# Exploring a minibinder's interface with an AcrR family regulator

The target is an AcrR family transcriptional regulator from Micrococcales.

Target sequence: MATAEKRPRADAVRNFERLLGTAREQFEARGAEMVFEDVARAAGLGKGTLYRHFPTRDHLLAALLSSTFDGLAGEADRLLSTRSHLEAYVAWLGEFDRMPAPYRGLRAVLMESLGDDASALAVACEPLKRSFAAIVAAVQREGLVRGGIDPDELMTVVAALPDQLRRRSPRHPWLDVVIDGTLTDAGRQARRT

Starting minibinder sequence: MDDGNFLIELILSLKRGDFRKAARILQELIDDIEDDEEADEETREIAARAKRLLRRVRRRIAA

Backbone model:
């Protein structure tokens, strides 16, 4: 057994990061038109190396979205600890809506695949879904958001708002219409300053 | 799940809340780097990042 010269997991980390960085650049430039197998060539690595790190396209997409979704989940936790629950609810939906343009299209696709809990994409979304569900539960307990609002469905609706209606606005002009529709009379009263 | 797969499996384990699996993956990475006395600074920084994450993961296990 000749293990003294093994090139171990540090090489894999560097290759993984190179593939992911290359994929991120291509995704930001091409969006949904990014070609999975071209990522290896663009990173100067073989297709075998790509498949070893990312067995499927969904694994690559899960990795690409992971830091953005973790950021939103962490923001939910911070808002719950520093703001009224209604403020946290409105602010978080604003941050979710402001997701960068290449990621907004993929965001909608991820939200529409709610029924496959085992996929890499579904797993990548779980902390995000859990964190927002905590916000929704909090505002519903206070009687400020309608009891029939499902947090996953609400995220799906916001993610599906047509980008062509956004124009150049960082905040979708229909977002507040959606938010207002989820509020009770008490919620609308509390939102007024 | 071999030398290439362990990183995506680390990410997915963290998302699933399987912190014991995540900790095993991180420990193996750290041990592998620390067994290499000729590791350069970039490689040692990978181990440092892994150690910071492992500390956070272990706190989740203990909770």
């Amino acid at each position: 057994m000749a293990t003294a010269e093994k090139r171990p997991r540090a090489d894999a980390v560097r290759n993984f990061e190179r593939l992911l960085g290359t994929a991120r650049e291509q995704f930001e430039a091409r969006g949904a038109e990014m070609v999975f197998e071209d990522v290896a060539r663009a990173a100067g690595l073989g297709k075998g190396t790509l498949y070893r790190h990312f067995p499927t396209r969904d694994h690559l997409l899960a990795a690409l979205l992971s830091s953005t979704f973790d950021g939103l989940a962490g923001e939910a936790d911070r808002l719950l600890s520093t703001r009224s629950h209604l403020e946290a609810y409105v602010a978080w939906l604003g941050e979710f809506d402001r997701m960068p343009a290449p990621y907004r299209g993929l965001r909608a696709v991820l939200m529409e695949s709610l029924g496959d809990d085992a996929s890499a994409l579904a797993v990548a979304c779980e902390p995000l879904k859990r964190s927002f569900a905590a916000i929704v539960a909090a505002v519903q307990r206070e009687g400020l958001v309608r009891g029939g609002i499902d947090p996953d469905e609400l995220m799906t609706v916001v993610a599906a708002l047509p980008d062509q209606l956004r124009r150049r606005s960082p905040r979708h002009p229909w977002l507040d219409v959606v938010i207002d529709g989820t509020l009770t009379d008490a919620g609308r009263q509390a939102r007024r300053t | 799940m071999d030398d290439g797969n362990f990183l995506i499996e680390l990410i997915l384990s963290l998302k699933r809340g399987d912190f014991r699996k995540a900790a095993r993956i991180l420990q193996e990475l750290i041990d592998d780097i620390e067994d290499d006395e000729e590791a350069d600074e970039e490689t040692r920084e990978i181990a440092a990042r892994a150690k910071r994450l492992l500390r956070r993961v272990r706190r989740r296990i203990a909770a």

All structures and binding effects described here come from computation, not from measurement.

## Binder helix 1 and contacts from its neighbouring helices

Q: What happens with E28->L + R49->K, in binder helices 2 and 3?

A: The variant is predicted to bind worse than the starting design, which remains the incumbent. Binder E28 forms a salt bridge with target R9, and binder R49 forms one with target E17. Leucine cannot make the first, while lysine keeps the charge for the second but has a shorter reach. The variant cannot be placed reliably on the target, and either replacement could be responsible.

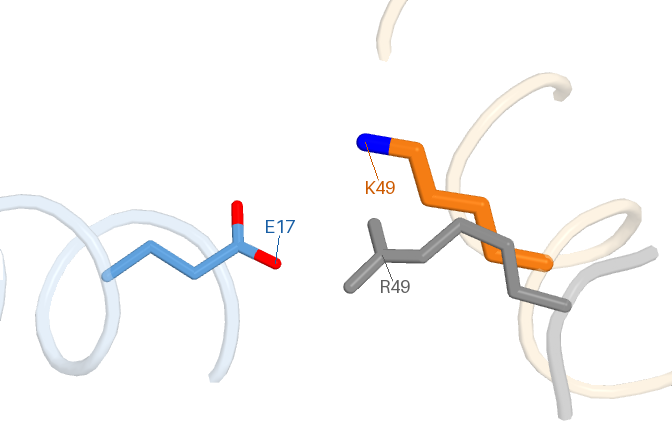
Binder R49->K beside target E17, with the old side chain in gray, the new one in orange and the target residue in blue. In every panel, a dashed line is a polar contact in that particular model; the discussion ignores those that don't recur across predictions.

Q: How does N5->G + L12->D, both in binder helix 1, fare?

A: The predicted effect is negative. In the incumbent, the backbone of binder N5 hydrogen-bonds to that of target R52, and binder L12 rests against target A120 and V123. The new contacts are uncertain. Aspartate may be costly to bury against that nonpolar patch, and glycine may loosen the helix, but this trial cannot separate the two.

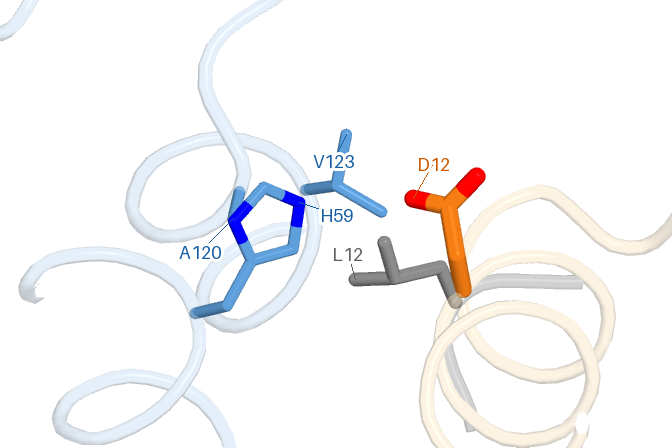
Binder L12->D with target H59, A120 and V123, the variant overlaid on the earlier design's pose.

Q: What does L7->F do in binder helix 1?

A: This design is predicted to bind worse. Binder L7 nestles against target V13 and F16. Phenylalanine is also hydrophobic, but its broad, rigid ring may fit the space poorly. With no dependable model of the new complex, that remains an inference.

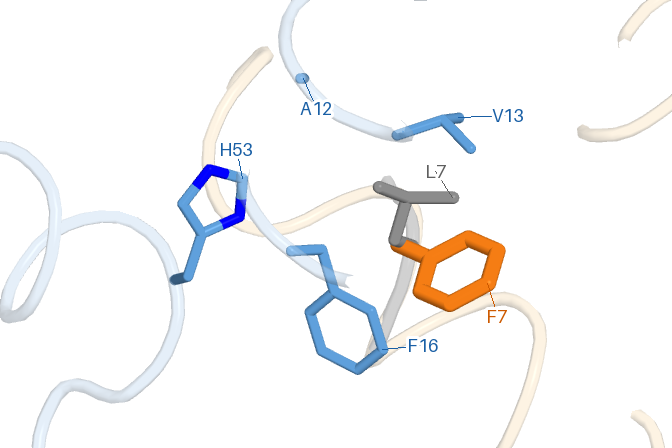
Binder L7->F among target A12, V13, F16 and H53.

Q: And L7->I + T43->W, in binder helices 1 and 3?

A: The predicted effect is again negative, and the binding arrangement is unresolved. Isoleucine branches closer to the backbone than leucine, which could alter how binder position 7 meets target V13 and F16. Tryptophan puts a bulky ring where binder T43 hydrogen-bonds to target R14. Neither can be blamed alone.

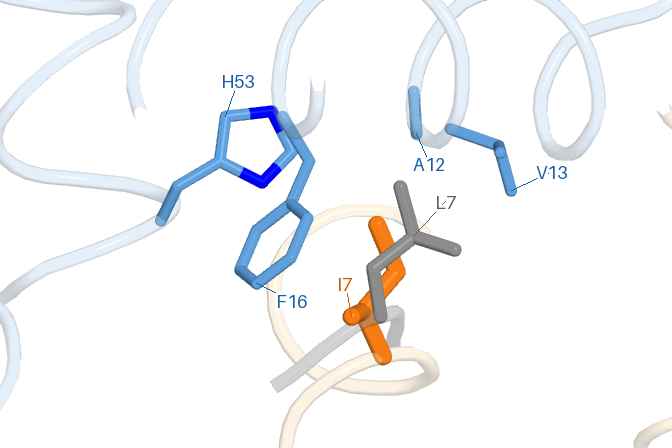
Binder L7->I with target A12, V13, F16 and H53.

Q: What comes of L7->V + I46->E, in the same two helices?

A: The pair is predicted to bind worse. Binder L7 and I46 both touch target V13 in the incumbent. Valine shortens one side chain and glutamate makes the other charged, so either could weaken this hydrophobic cluster, though the variant's contacts cannot be trusted. All the position 7 variants so far are consistent with a preference for leucine's shape, but only phenylalanine is tested alone.

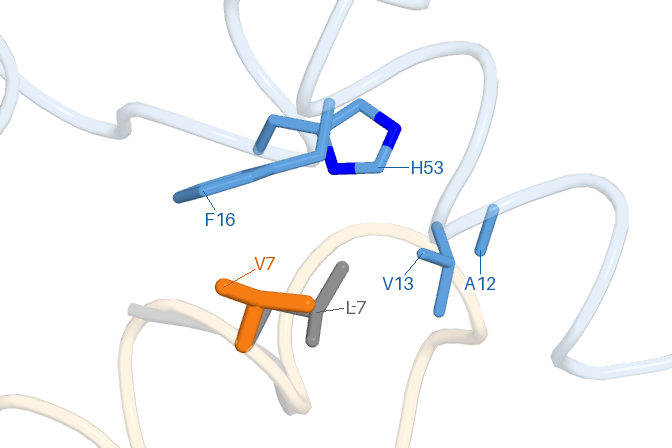
Binder L7->V near target A12, V13, F16 and H53, with the variant superimposed on the earlier design's pose.

## Around target R9

Q: What follows from D32->G in binder helix 2?

A: Its predicted effect is negative. Binder D32 lies against target P8 and R9 and hydrogen-bonds to the backbone of R9. Aspartate suits the start of a target helix like this one, where backbone NH groups lack partners. No clear placement emerges for the variant, but glycine plausibly gives up those contacts and makes its own helix more flexible.

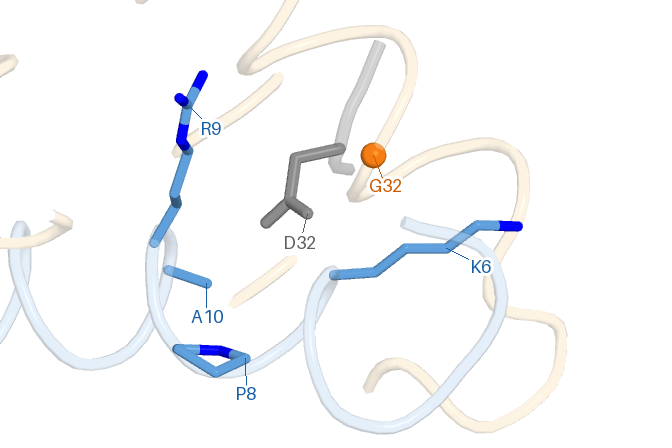
Binder D32->G beside target K6, P8, R9 and A10.

Q: How does L29->W, a turn earlier in that binder helix, compare with the incumbent?

A: It is predicted to bind worse. Binder L29 contacts target R9 and V13, a reasonable setting for leucine because arginine has a nonpolar stem. Tryptophan may be too large here, although the modelled complex is too uncertain to demonstrate crowding.

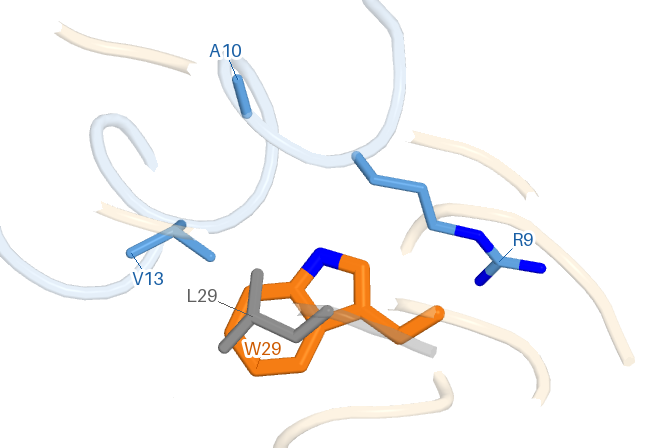
Binder L29->W with target R9, A10 and V13.

Q: What about F6->W in binder helix 1?

A: Here too the predicted effect is negative. The ring of binder F6 sits against target R9 and A12, and the small alanine allows a close approach. Tryptophan's larger ring system may spoil that fit, but where it would sit is not established.

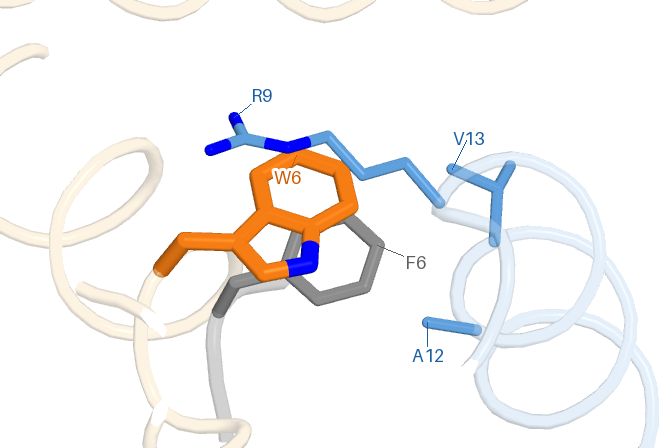
Binder F6->W next to target R9, A12 and V13.

## Along binder helix 1

Q: What is the result of binder N5->E?

A: The variant is predicted to bind worse and has no well-defined bound position. Binder N5 meets target R52 through a backbone hydrogen bond, which glutamate could in principle keep. The known contact therefore does not explain the result.

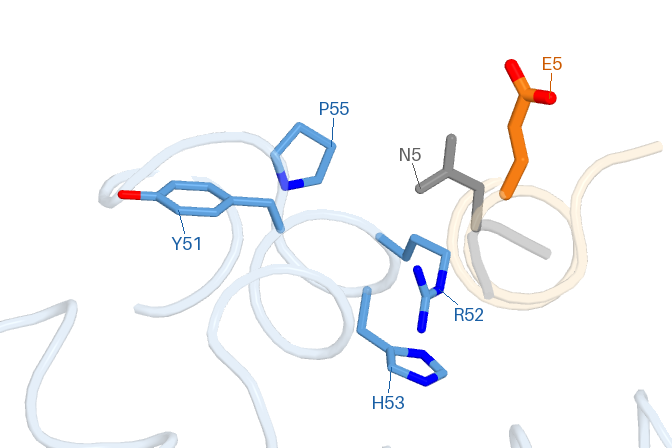
Binder N5->E near target Y51, R52, H53 and P55.

Q: Where does binder L12->I leave the design?

A: Predicted binding is about the same, and the incumbent stays. Binder L12 covers target A120 and V123, and isoleucine offers similar size and hydrophobicity. This suggests some tolerance for a related side chain, though the isoleucine's own contacts are undetermined.

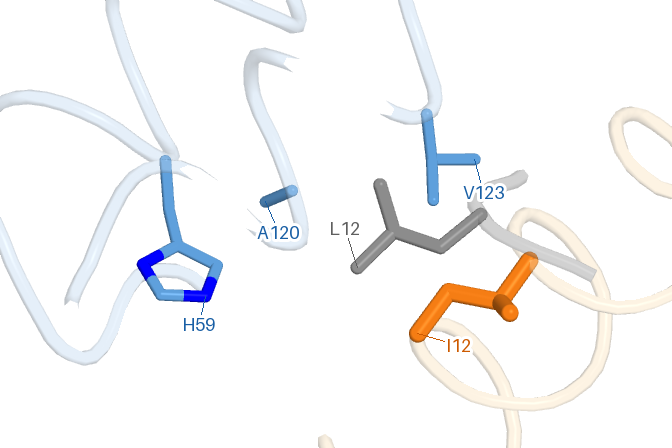
Binder L12->I with target H59, A120 and V123.

## The binder's loop and helices 1 and 3

Q: What does D36->N do in the loop after binder helix 2?

A: The design is predicted to bind better and becomes the incumbent, so N36 is carried forward. Neither the old nor the new residue holds a steady contact with the target at this stage, so contacts do not explain the gain. Removing a charge from this very acidic stretch of the binder might ease internal repulsion.

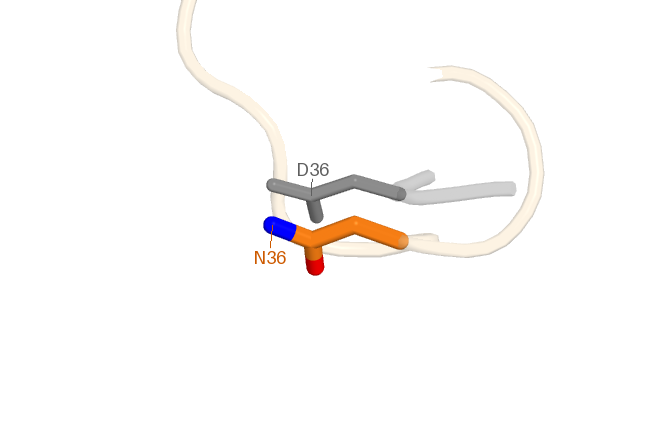
Binder D36->N, with no target residue close enough to draw.

Q: On this incumbent, how does I11->F + T43->D, in binder helices 1 and 3, turn out?

A: The predicted effect is positive, and both replacements are kept. Binder I11 leans on target F16, whereas F11 reaches target A62, A63, S66 and A124. Binder T43 touches target A10 and hydrogen-bonds to target R14, whereas D43 forms a salt bridge with that arginine. Binder L7 also gains a contact with target A12.

The ring may cover a patch of small side chains more fully than isoleucine can, and the carboxylate complements the arginine's positive charge. Both ideas are plausible, but the gain belongs to the pair.

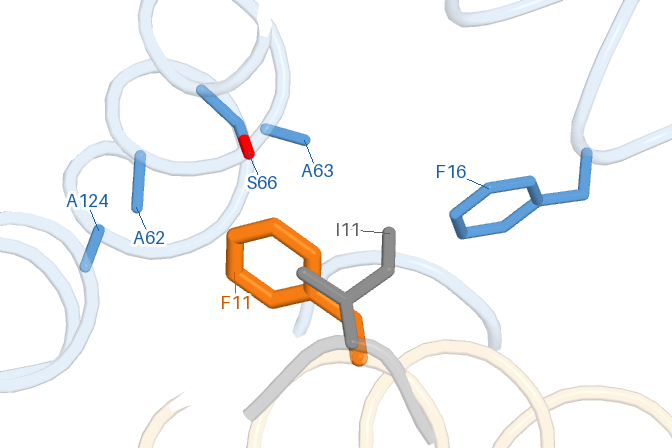
Binder I11->F among target F16, A62, A63, S66 and A124.

Q: What happens when R58->E reverses a charge late in binder helix 3?

A: The predicted effect is roughly neutral, and the replacement is not kept. Neither side chain engages the target consistently, which probably explains why even a charge reversal matters so little.

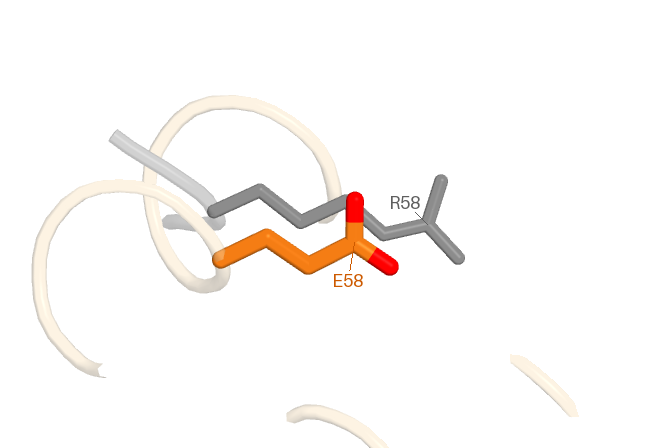
Binder R58->E, with no target residue near enough to be shown.

Q: How does D43->Y, early in the same helix, fare?

A: It is predicted to bind far worse, so D43 stays. Tyrosine cannot reproduce the salt bridge from binder D43 to target R14, and the variant has no convincing placement. Lost charge and added bulk could both matter. The earlier trial with tryptophan here fits a dislike of large rings, though it includes a second replacement.

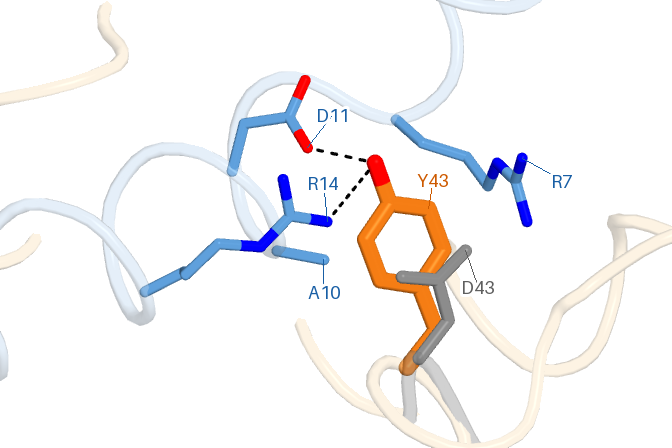
Binder D43->Y beside target R7, A10, D11 and R14.

Q: What does binder N5->G do as the only replacement in the current incumbent?

A: This variant is predicted to bind better and becomes the incumbent. By now binder N5 only grazes target R52 and P55, and G5 merely brushes R52. The larger changes occur nearby. Binder D2 gains contact with target A12, a hydrogen bond to target N15 and a backbone hydrogen bond to target R52, while binder G4 loses its backbone hydrogen bond to target H53.

Glycine's backbone freedom, which glutamate lacks, may let the binder's N-terminus settle differently. This also casts suspicion on L12->D in the earlier N5->G + L12->D trial, although the surrounding sequence has since changed.

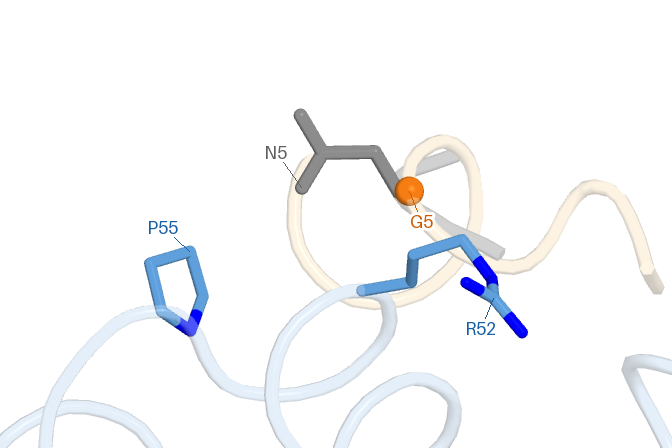
Binder N5->G near target R52 and P55.

Q: What is the effect of F11->L + L12->R in binder helix 1?

A: The predicted effect is strongly negative, and neither replacement is kept. In the incumbent, binder F11 lies across target A62, A63 and S66, and binder L12 across target A120 and V123. Leucine may cover less than the ring does, while arginine brings charge to a nonpolar patch. The variant's geometry is uncertain, and the loss cannot be assigned to either one.

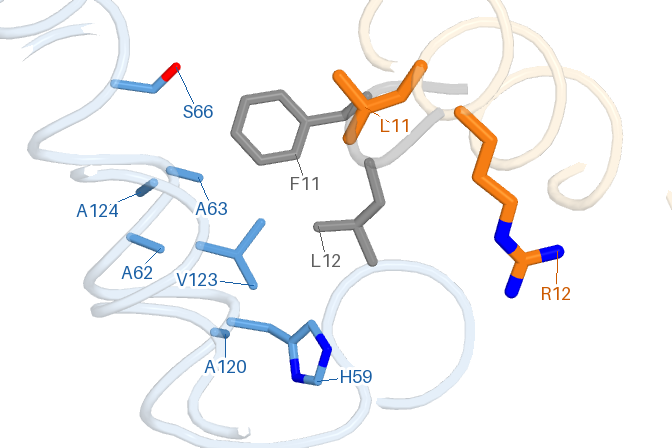
Binder F11->L + L12->R with target H59, A62, A63, S66, A120, V123 and A124.

## The whole interface

The best design overall carries N5->G + I11->F + D36->N + T43->D. It is predicted to bind far better than the start, and its interface is modelled with confidence.

Final sequence: MDDGGFLIELFLSLKRGDFRKAARILQELIDDIEDNEEADEEDREIAARAKRLLRRVRRRIAA

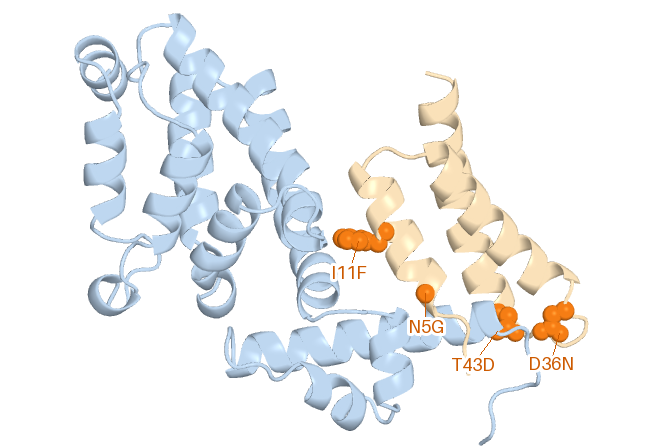
The whole final complex, with the target in pale blue, the binder in pale orange and side chains that differ from the start as orange spheres.

The predictions favor a hydrophobic face on binder helix 1. Binder F6 meets target R9 and A12; L7 meets target A12, V13 and F16; I8 meets target F54 and H59; F11 meets target A62, A63 and S66; and L12 meets target A120 and V123. Binder L29 and I46 add aliphatic packing around target V13, and binder I33 covers target A10.

Around this face, the favored design pairs opposite charges: binder D43 with target R14, binder R49 with target E17, and binder K15, which no trial varies, with target D70. It keeps binder D32 against target R9 and a neutral N36, which touches target R7 in the final model. Glycine is favored at binder position 5, perhaps because it helps binder D2 hydrogen-bond to target N15, R52 and H53.

The predictions argue against larger aromatic side chains at binder positions 6, 7, 29 and 43, glycine at 32 and glutamate at 5. Less certainly, since the evidence comes from paired replacements, they also favor keeping binder positions 12 and 46 uncharged and position 11 aromatic.